# Side-chain replacements in a minibinder against a *Reticulomyxa filosa* protein

The target is a guanylate cyclase domain-containing protein from *Reticulomyxa filosa*, possibly a single domain of it: MKLPLKKSRKERQQSTSVLLPSFIANQLLHKSLFDRNNICLKRSFQSATVFQSDLIGFTALSSTVHPSFVVSLLHHFYAKYDHFAAHFNVQKIETIGDAYICVSFGGPTEPVIDFALSVVNVHKQLKDYRIQNILQPGNVSDPINISIRVGIARGNVLGCILGRSCLRFHIFGSALDHAIQLEGKCLPNSILGIHLYMYIIYTCSSLSFFITL

The starting design is a minibinder of 93 residues: MRRVRLRDLKSGKTYSVDPEELARFAESLAARGDLEALQAAVAVYLIGKLVERGFSPEEIDEAVLEFASEGRNDPGSLRERFEKLKELARRAD

Structure prediction before any mutation:
Amino acid sequence: MKLPLKKSRKERQQSTSVLLPSFIANQLLHKSLFDRNNICLKRSFQSATVFQSDLIGFTALSSTVHPSFVVSLLHHFYAKYDHFAAHFNVQKIETIGDAYICVSFGGPTEPVIDFALSVVNVHKQLKDYRIQNILQPGNVSDPINISIRVGIARGNVLGCILGRSCLRFHIFGSALDHAIQLEGKCLPNSILGIHLYMYIIYTCSSLSFFITL
Amino acid sequence: MRRVRLRDLKSGKTYSVDPEELARFAESLAARGDLEALQAAVAVYLIGKLVERGFSPEEIDEAVLEFASEGRNDPGSLRERFEKLKELARRAD
């Protein structure tokens, strides 16, 4: 039910579902006006899978081009990631700048891996002249070459809503910390992952496997 | 003896392998010599030897995270690390 259609019949519900996990959104919909002034909701997950990514080469590019092009480029990537996130049923957490973070709460790890493979493929396809023509119609001195690094880790996550006026869903915990570490050491256009019983995914042009205990 | 699952994501096939089979897989990756294969070889070899010696999944997670935090990711450094892991494994009893 949720996968084929989010609750998109109502604009307010649709917006809430995009920015907040449904379990939090439902709790917020049941709170009274007096309760909403100081909201601190939290839920622990012992087997969440976190996807953490960073765009390589994006900061350098963004300093040399117009801001409107930067926005268009991010939209190009994030629209594709959002499509894959919906397809594989992973929860988008937040995107600020060039960071894209997703979580699967309590499900198997394989859909998150499939999501990550699809995301990496977007960046591998930048060598295709048709994609380059879409991104920069006209005369640009250098082709767009933005790689992505991905870290995946499974473990404890605390999901929460903090603050009073701009409610945002946050995650904390070892799975996030580990995903960030793995992303930072990852090769461009590659995935490193760790799970309590599943280790190492290398996704480059020639290698794609994982090991589970 | 502990066996692990190795899944090839391109074919979708899953293999049940023991630590010696993992070591052979790591050697075949190292023989390719490219950066991606060397990085994989070091990680696969490390996991295989820790499984062989009965380390807990938590200890193996920590070792892999330490590996991800250490060293350079150039082919020379990775090959040196791979050979060092093999030497340490031969000396251990």

The site lies near the target's C-terminus. Binder strand 1 pairs with the target backbone from Ser208 to Thr212, while helix 1 meets target Leu207 and Phe209. Helices 2 and 3 cover a largely hydrophobic surface that includes target Leu187, Ile194, Ile200 and Tyr202. Throughout, residues numbered above 100 are the target's and the rest are the binder's.

All structures and binding outcomes here are predictions drawn from modelled interfaces, and none is measured. Each round alters the incumbent, the best design so far, and is judged against it.

## Helices 2 and 3 and the outlying loops

The first round combines Q39E and V51L in helix 2. Gln39 rests against target Leu187 and Tyr202 and makes a hydrogen bond involving the backbone with the latter, while Val51 only grazes Leu213. Following these replacements, the binder is predicted to bind less tightly, and the starting design remains the incumbent. No reliable pose emerges for the variant. A carboxylate may be costly beside these largely nonpolar side chains, but its effect cannot be separated from that of the larger leucine.

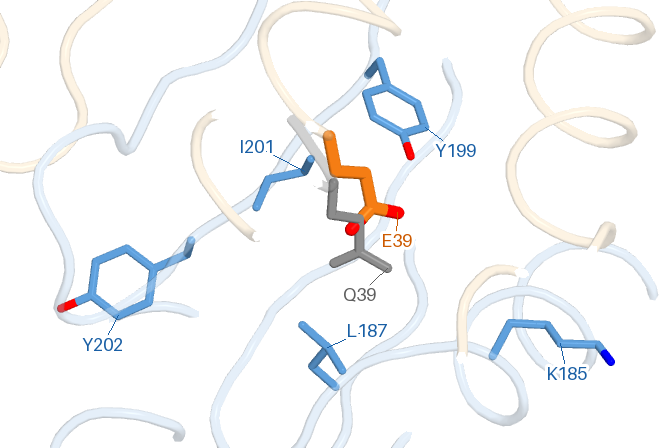
Q39E with target Lys185, Leu187 and Tyr202, showing the old side chain in gray, the new one in orange and target residues in blue. Here and below, any dashes link polar atoms that lie close in one sampled model; the text counts only contacts that most of the models share.

Round 2 makes D61A in helix 3, where the aspartate lies against target Ile194 and Leu196. In predicted binding, the D61A variant is impaired, and it is set aside. Its position on the target is again uncertain. Since alanine would ordinarily suit such hydrophobic neighbours, the aspartate may supply a shape or polar interaction that a methyl group cannot.

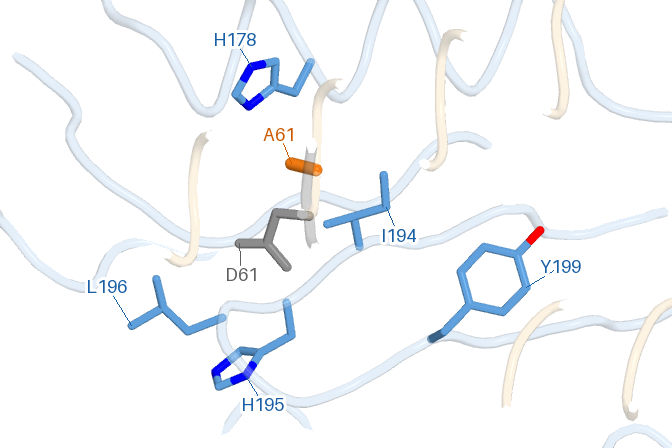
D61A beside target Ile194, His195 and Leu196.

Round 3 introduces G71E at a loop glycine that just reaches target Lys185. With G71E, the modelled complex stays about as stable as before, so the incumbent stands. The glutamate is equally marginal to Lys185 and forms no salt bridge. An opposite charge probably offers little unless it is held close to its partner.

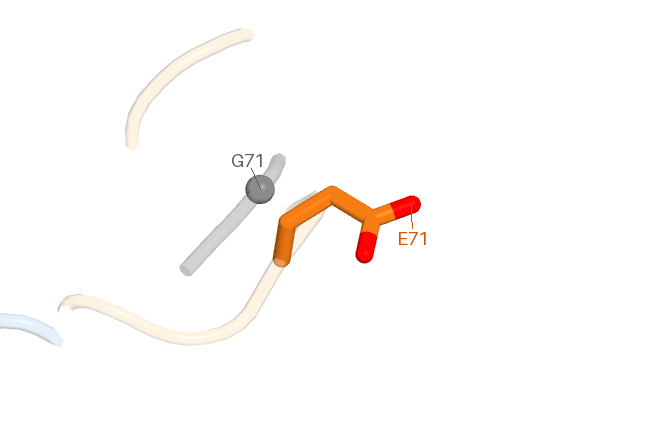
G71E, with no target residue near enough to be drawn.

Round 4 tests R2M near the binder's N-terminus, where the arginine brushes target Leu213. The predicted outcome, relative to the incumbent, is a wash, and Arg2 stays. Methionine finds no lasting partner. Elsewhere, Arg32 loses its hydrogen bond to Ser206, Gln39 leaves Leu187 and Leu65 leaves Ile194, apparently at little cost.

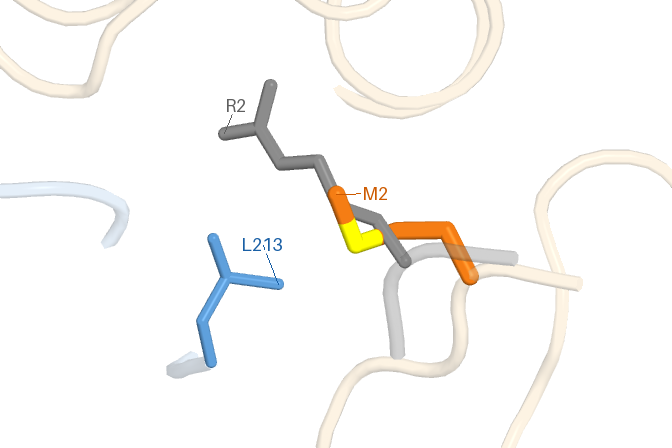
R2M next to target Leu213.

Round 5 pairs L38Y with D61E. Leu38, in helix 2, has no persistent contact with the target, whereas Asp61 sits against Ile194 and Leu196. Together these replacements lower the predicted affinity, and neither is kept. The variant cannot be placed with confidence. Glutamate preserves the charge but extends it farther, so this result and D61A could both reflect a need for aspartate's particular length. The bulky tyrosine might equally be responsible.

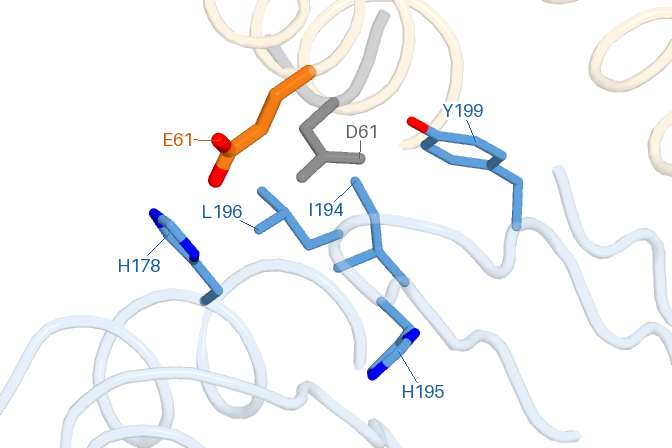
D61E near target Ile194, His195 and Leu196, with the variant laid onto the earlier design's pose.

Round 6 makes L65I in helix 3, where leucine nestles against target His178, Leu182 and Ile194. Following L65I, the binder is expected to bind about as tightly as the incumbent, which is retained. Isoleucine holds His178 and Ile194 but gives up Leu182. The patch seems to tolerate different branching in a hydrophobic side chain of the same size.

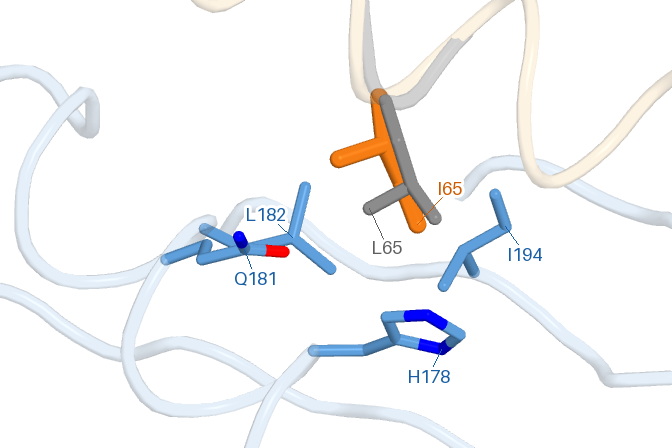
L65I among target His178, Gln181, Leu182 and Ile194.

## The paired strand and the neighbouring helices

Round 7 places L6K in strand 1, replacing a leucine that lies on target Phe209 and Ile211. The L6K variant is essentially unchanged in computed binding and is not adopted. Lysine only skims Phe210 and Ile211, and Arg32 comes away from Leu207. The strand may depend more on backbone pairing than on this side chain.

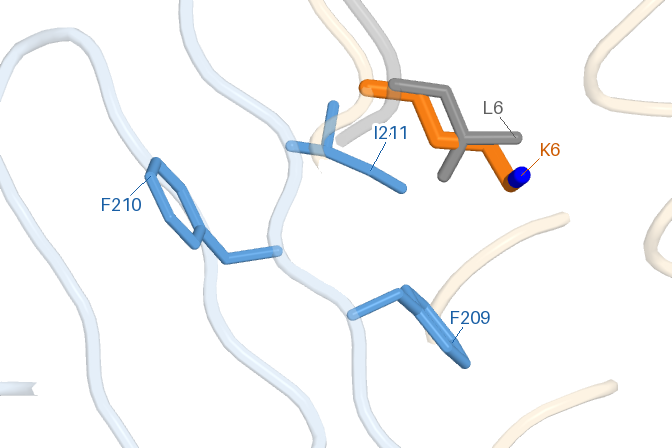
L6K alongside target Phe209, Phe210 and Ile211.

Round 8 introduces A43I in helix 2, where alanine faces target Ile200 and Tyr202. Owing to A43I, the modelled complex strengthens, and the variant becomes the incumbent. Isoleucine contacts Ile201 in place of the former partners. A larger aliphatic group plausibly fills more space against this hydrophobic strand, although the change of partners alone does not explain the gain.

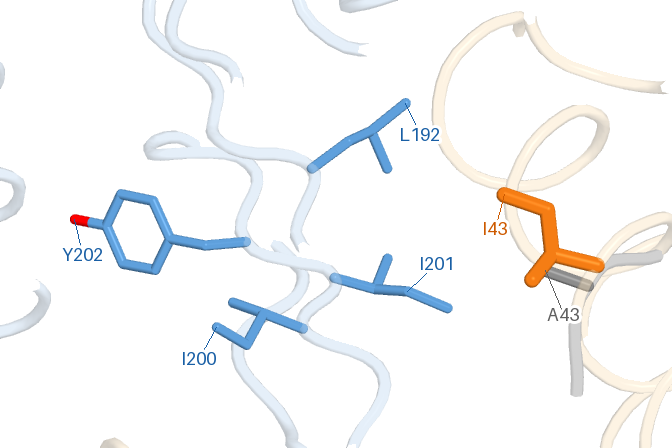
A43I facing target Ile200, Ile201 and Tyr202.

Round 9 tests M1I, at a terminal methionine with no stable hold on the target. The computed result is neither a gain nor a loss, leaving the A43I design in place. Isoleucine also stays clear of the target, so the exchange presumably has little bearing on the interface.

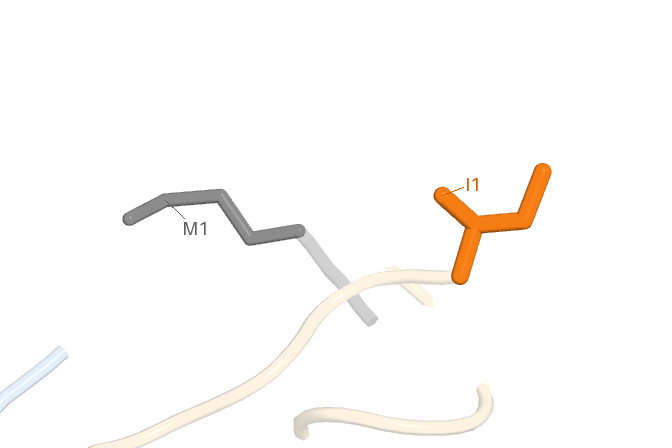
M1I, with the old binder laid onto the new pose and no target residue close enough to be drawn.

Round 10 combines R5Q in strand 1 with S69V in helix 3. Arg5 pairs with target Thr212 through the backbone and also rests against it, while Ser69 scarcely reaches Gln181. These replacements raise the predicted affinity greatly, and both are carried forward. Gln5 keeps the backbone hydrogen bond without the packing, and Val69 settles against Gln181. Ala40 gains contact with Phe209, while Ile43 leaves Ile201 and both Val44 and Ile47 leave Ile211. Valine may cover the aliphatic part of Gln181 better than serine does, but neither replacement is tested alone, so the credit belongs to the pair.

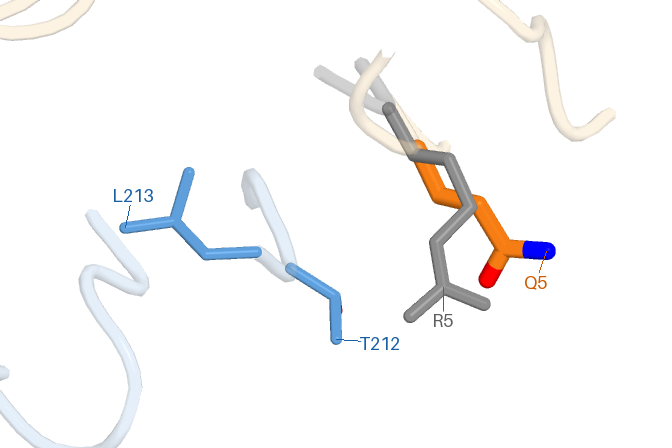
R5Q beside target Thr212 and Leu213.

## The ends of the helical face

Round 11 makes E36I early in helix 2, where glutamate contacts target Leu187 and Thr203. Following E36I, the binder is predicted to bind far less tightly, and Glu36 is retained. Isoleucine keeps both partners, while Val44 gains Ile211 and Asp61 gains Ile194, so the contacts do not account for the loss. One possibility is that the nearby loop, containing target Ser205 and Ser206, suits a side chain able to accept hydrogen bonds.

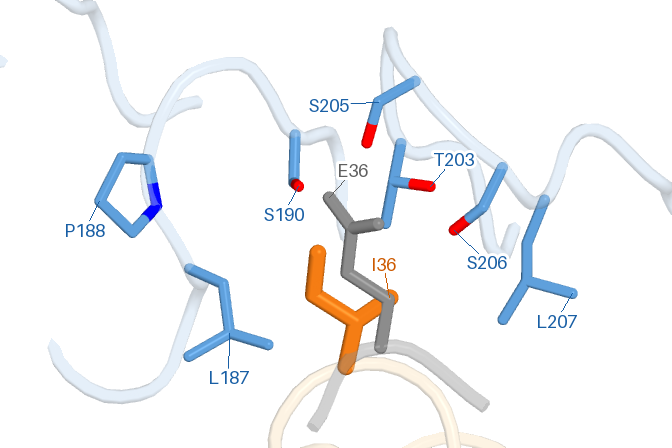
E36I near target Leu187, Thr203, Ser205 and Ser206.

Round 12 couples R32E in helix 1 with P57E in helix 3. Arg32 lightly touches target Leu207, and Pro57 lies against Leu213. In modelled binding, the double variant is severely impaired and is discarded. Glu32 has no consistent partner, whereas Glu57 still meets Leu213. Val44 picks up Ile211, and Ala40 loses Phe209. The charge reversal, or the exchange of a rigid nonpolar ring for an acid beside leucine, could be responsible.

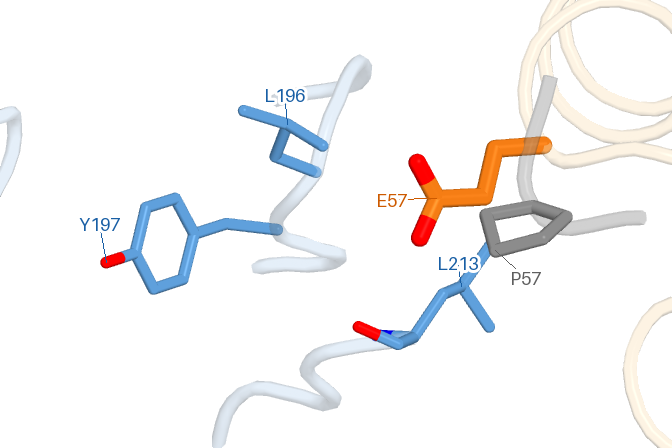
P57E with target Leu196, Tyr197 and Leu213.

Round 13 tests I60M in helix 3, where isoleucine also leans on target Leu213. Owing to I60M, the predicted complex weakens sharply, and the incumbent stands. Methionine keeps Leu213 and reaches Tyr199, with further contacts appearing between Ile47 and Ile211, Glu58 and Leu196, and Asp61 and Ile194. These additions leave the decline unexplained, though a compact branched side chain may support the helix packing better than a flexible one.

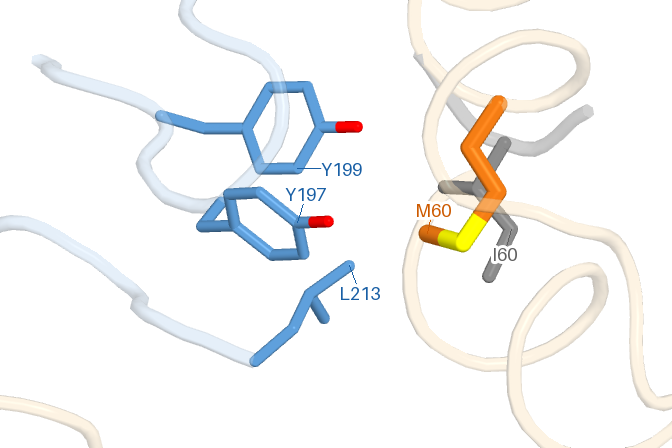
I60M near target Tyr197, Tyr199 and Leu213.

## Helix 3 and the loop after strand 1

Round 14 introduces L65F at the leucine that contacts target His178, Leu182 and Ile194. The predicted outcome against the incumbent is a gain, and Phe65 is carried forward. The ring keeps those partners and extends to Gln181 and His195, while Asp61 acquires a hydrogen bond to His195. Given the neutral result with isoleucine, this patch appears to reward a broader hydrophobic surface.

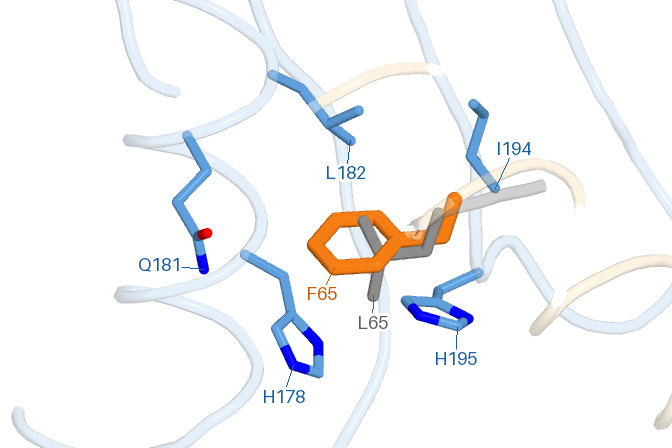
L65F among target His178, Gln181, Leu182, Ile194 and His195.

Round 15 makes D61R. Asp61 now rests against target His195 and hydrogen-bonds to both its side chain and its backbone. The replacement lowers the expected affinity substantially and is rejected. Arginine lies against His195 and Leu196 without those bonds. Farther away, Glu36 loses hydrogen bonds to Tyr202 and the Ser205 backbone, and Ile43 leaves Tyr202. A short hydrogen-bond acceptor seems to be preferred, which fits the losses with alanine and, less conclusively, glutamate.

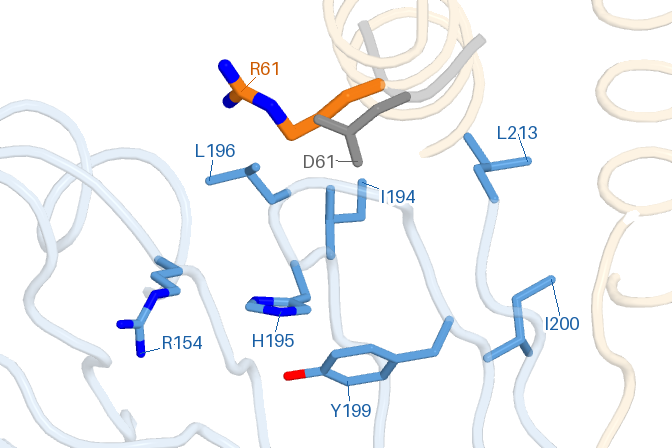
D61R with target Arg154, Ile194, His195 and Leu196.

Round 16 tests K10R in the loop after strand 1, where lysine makes only glancing contact with target Ser208. Following K10R, the binder is predicted to bind about as tightly as the incumbent, and Lys10 stays. Arginine forms a hydrogen bond to the Ser205 backbone but also approaches the positive charge of target Lys124. The attraction and repulsion may roughly cancel.

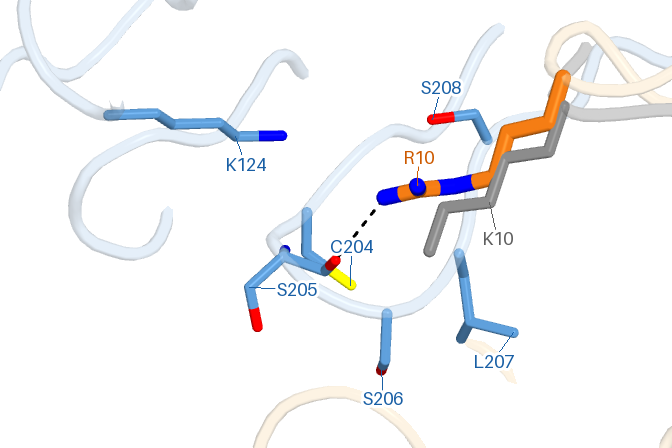
K10R near target Lys124, Ser205 and Ser208.

## The complex and the target's preferences

The best design overall is that of round 14, carrying R5Q, A43I, L65F and S69V: MRRVQLRDLKSGKTYSVDPEELARFAESLAARGDLEALQAAVIVYLIGKLVERGFSPEEIDEAVFEFAVEGRNDPGSLRERFEKLKELARRAD

Its interface is modelled with confidence, and it is predicted to bind far better than the starting design.

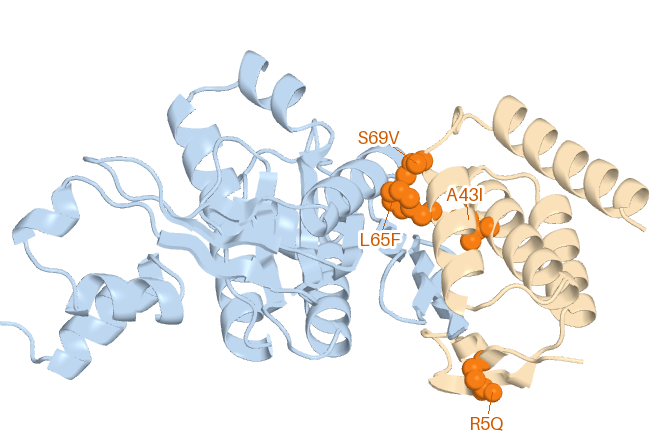
The whole final complex, with the target in pale blue, the binder in pale orange and side chains that differ from the start as orange spheres.

The predictions favor a binder that pairs through the backbone of positions 5, 7 and 9 with target Thr212, Phe210 and Ser208, and lays hydrophobic side chains over the adjoining surface. Binder Leu9, Phe25, Ala40 and Val44 gather around target Phe209, although these positions are untested. Position 43 does better with isoleucine than alanine and finally rests on Tyr202. Position 65 favors an aromatic ring between target His178, Leu182 and Ile194, and position 60 prefers isoleucine to methionine beside Leu213. Valine at 69, against Gln181, is supported only together with glutamine at 5.

The models also favor specific polar groups: aspartate at 61 for target His195, and glutamate at 36, which in the final complex hydrogen-bonds to Ser205 and Ser206. Positions 1, 2, 6, 10 and 71 tolerate the replacements tried but gain nothing from them. The predictions argue against shortening, lengthening or reversing the charge of Asp61, making position 36 hydrophobic, and, on the weaker evidence of paired replacements, placing glutamate at 32, 39 or 57.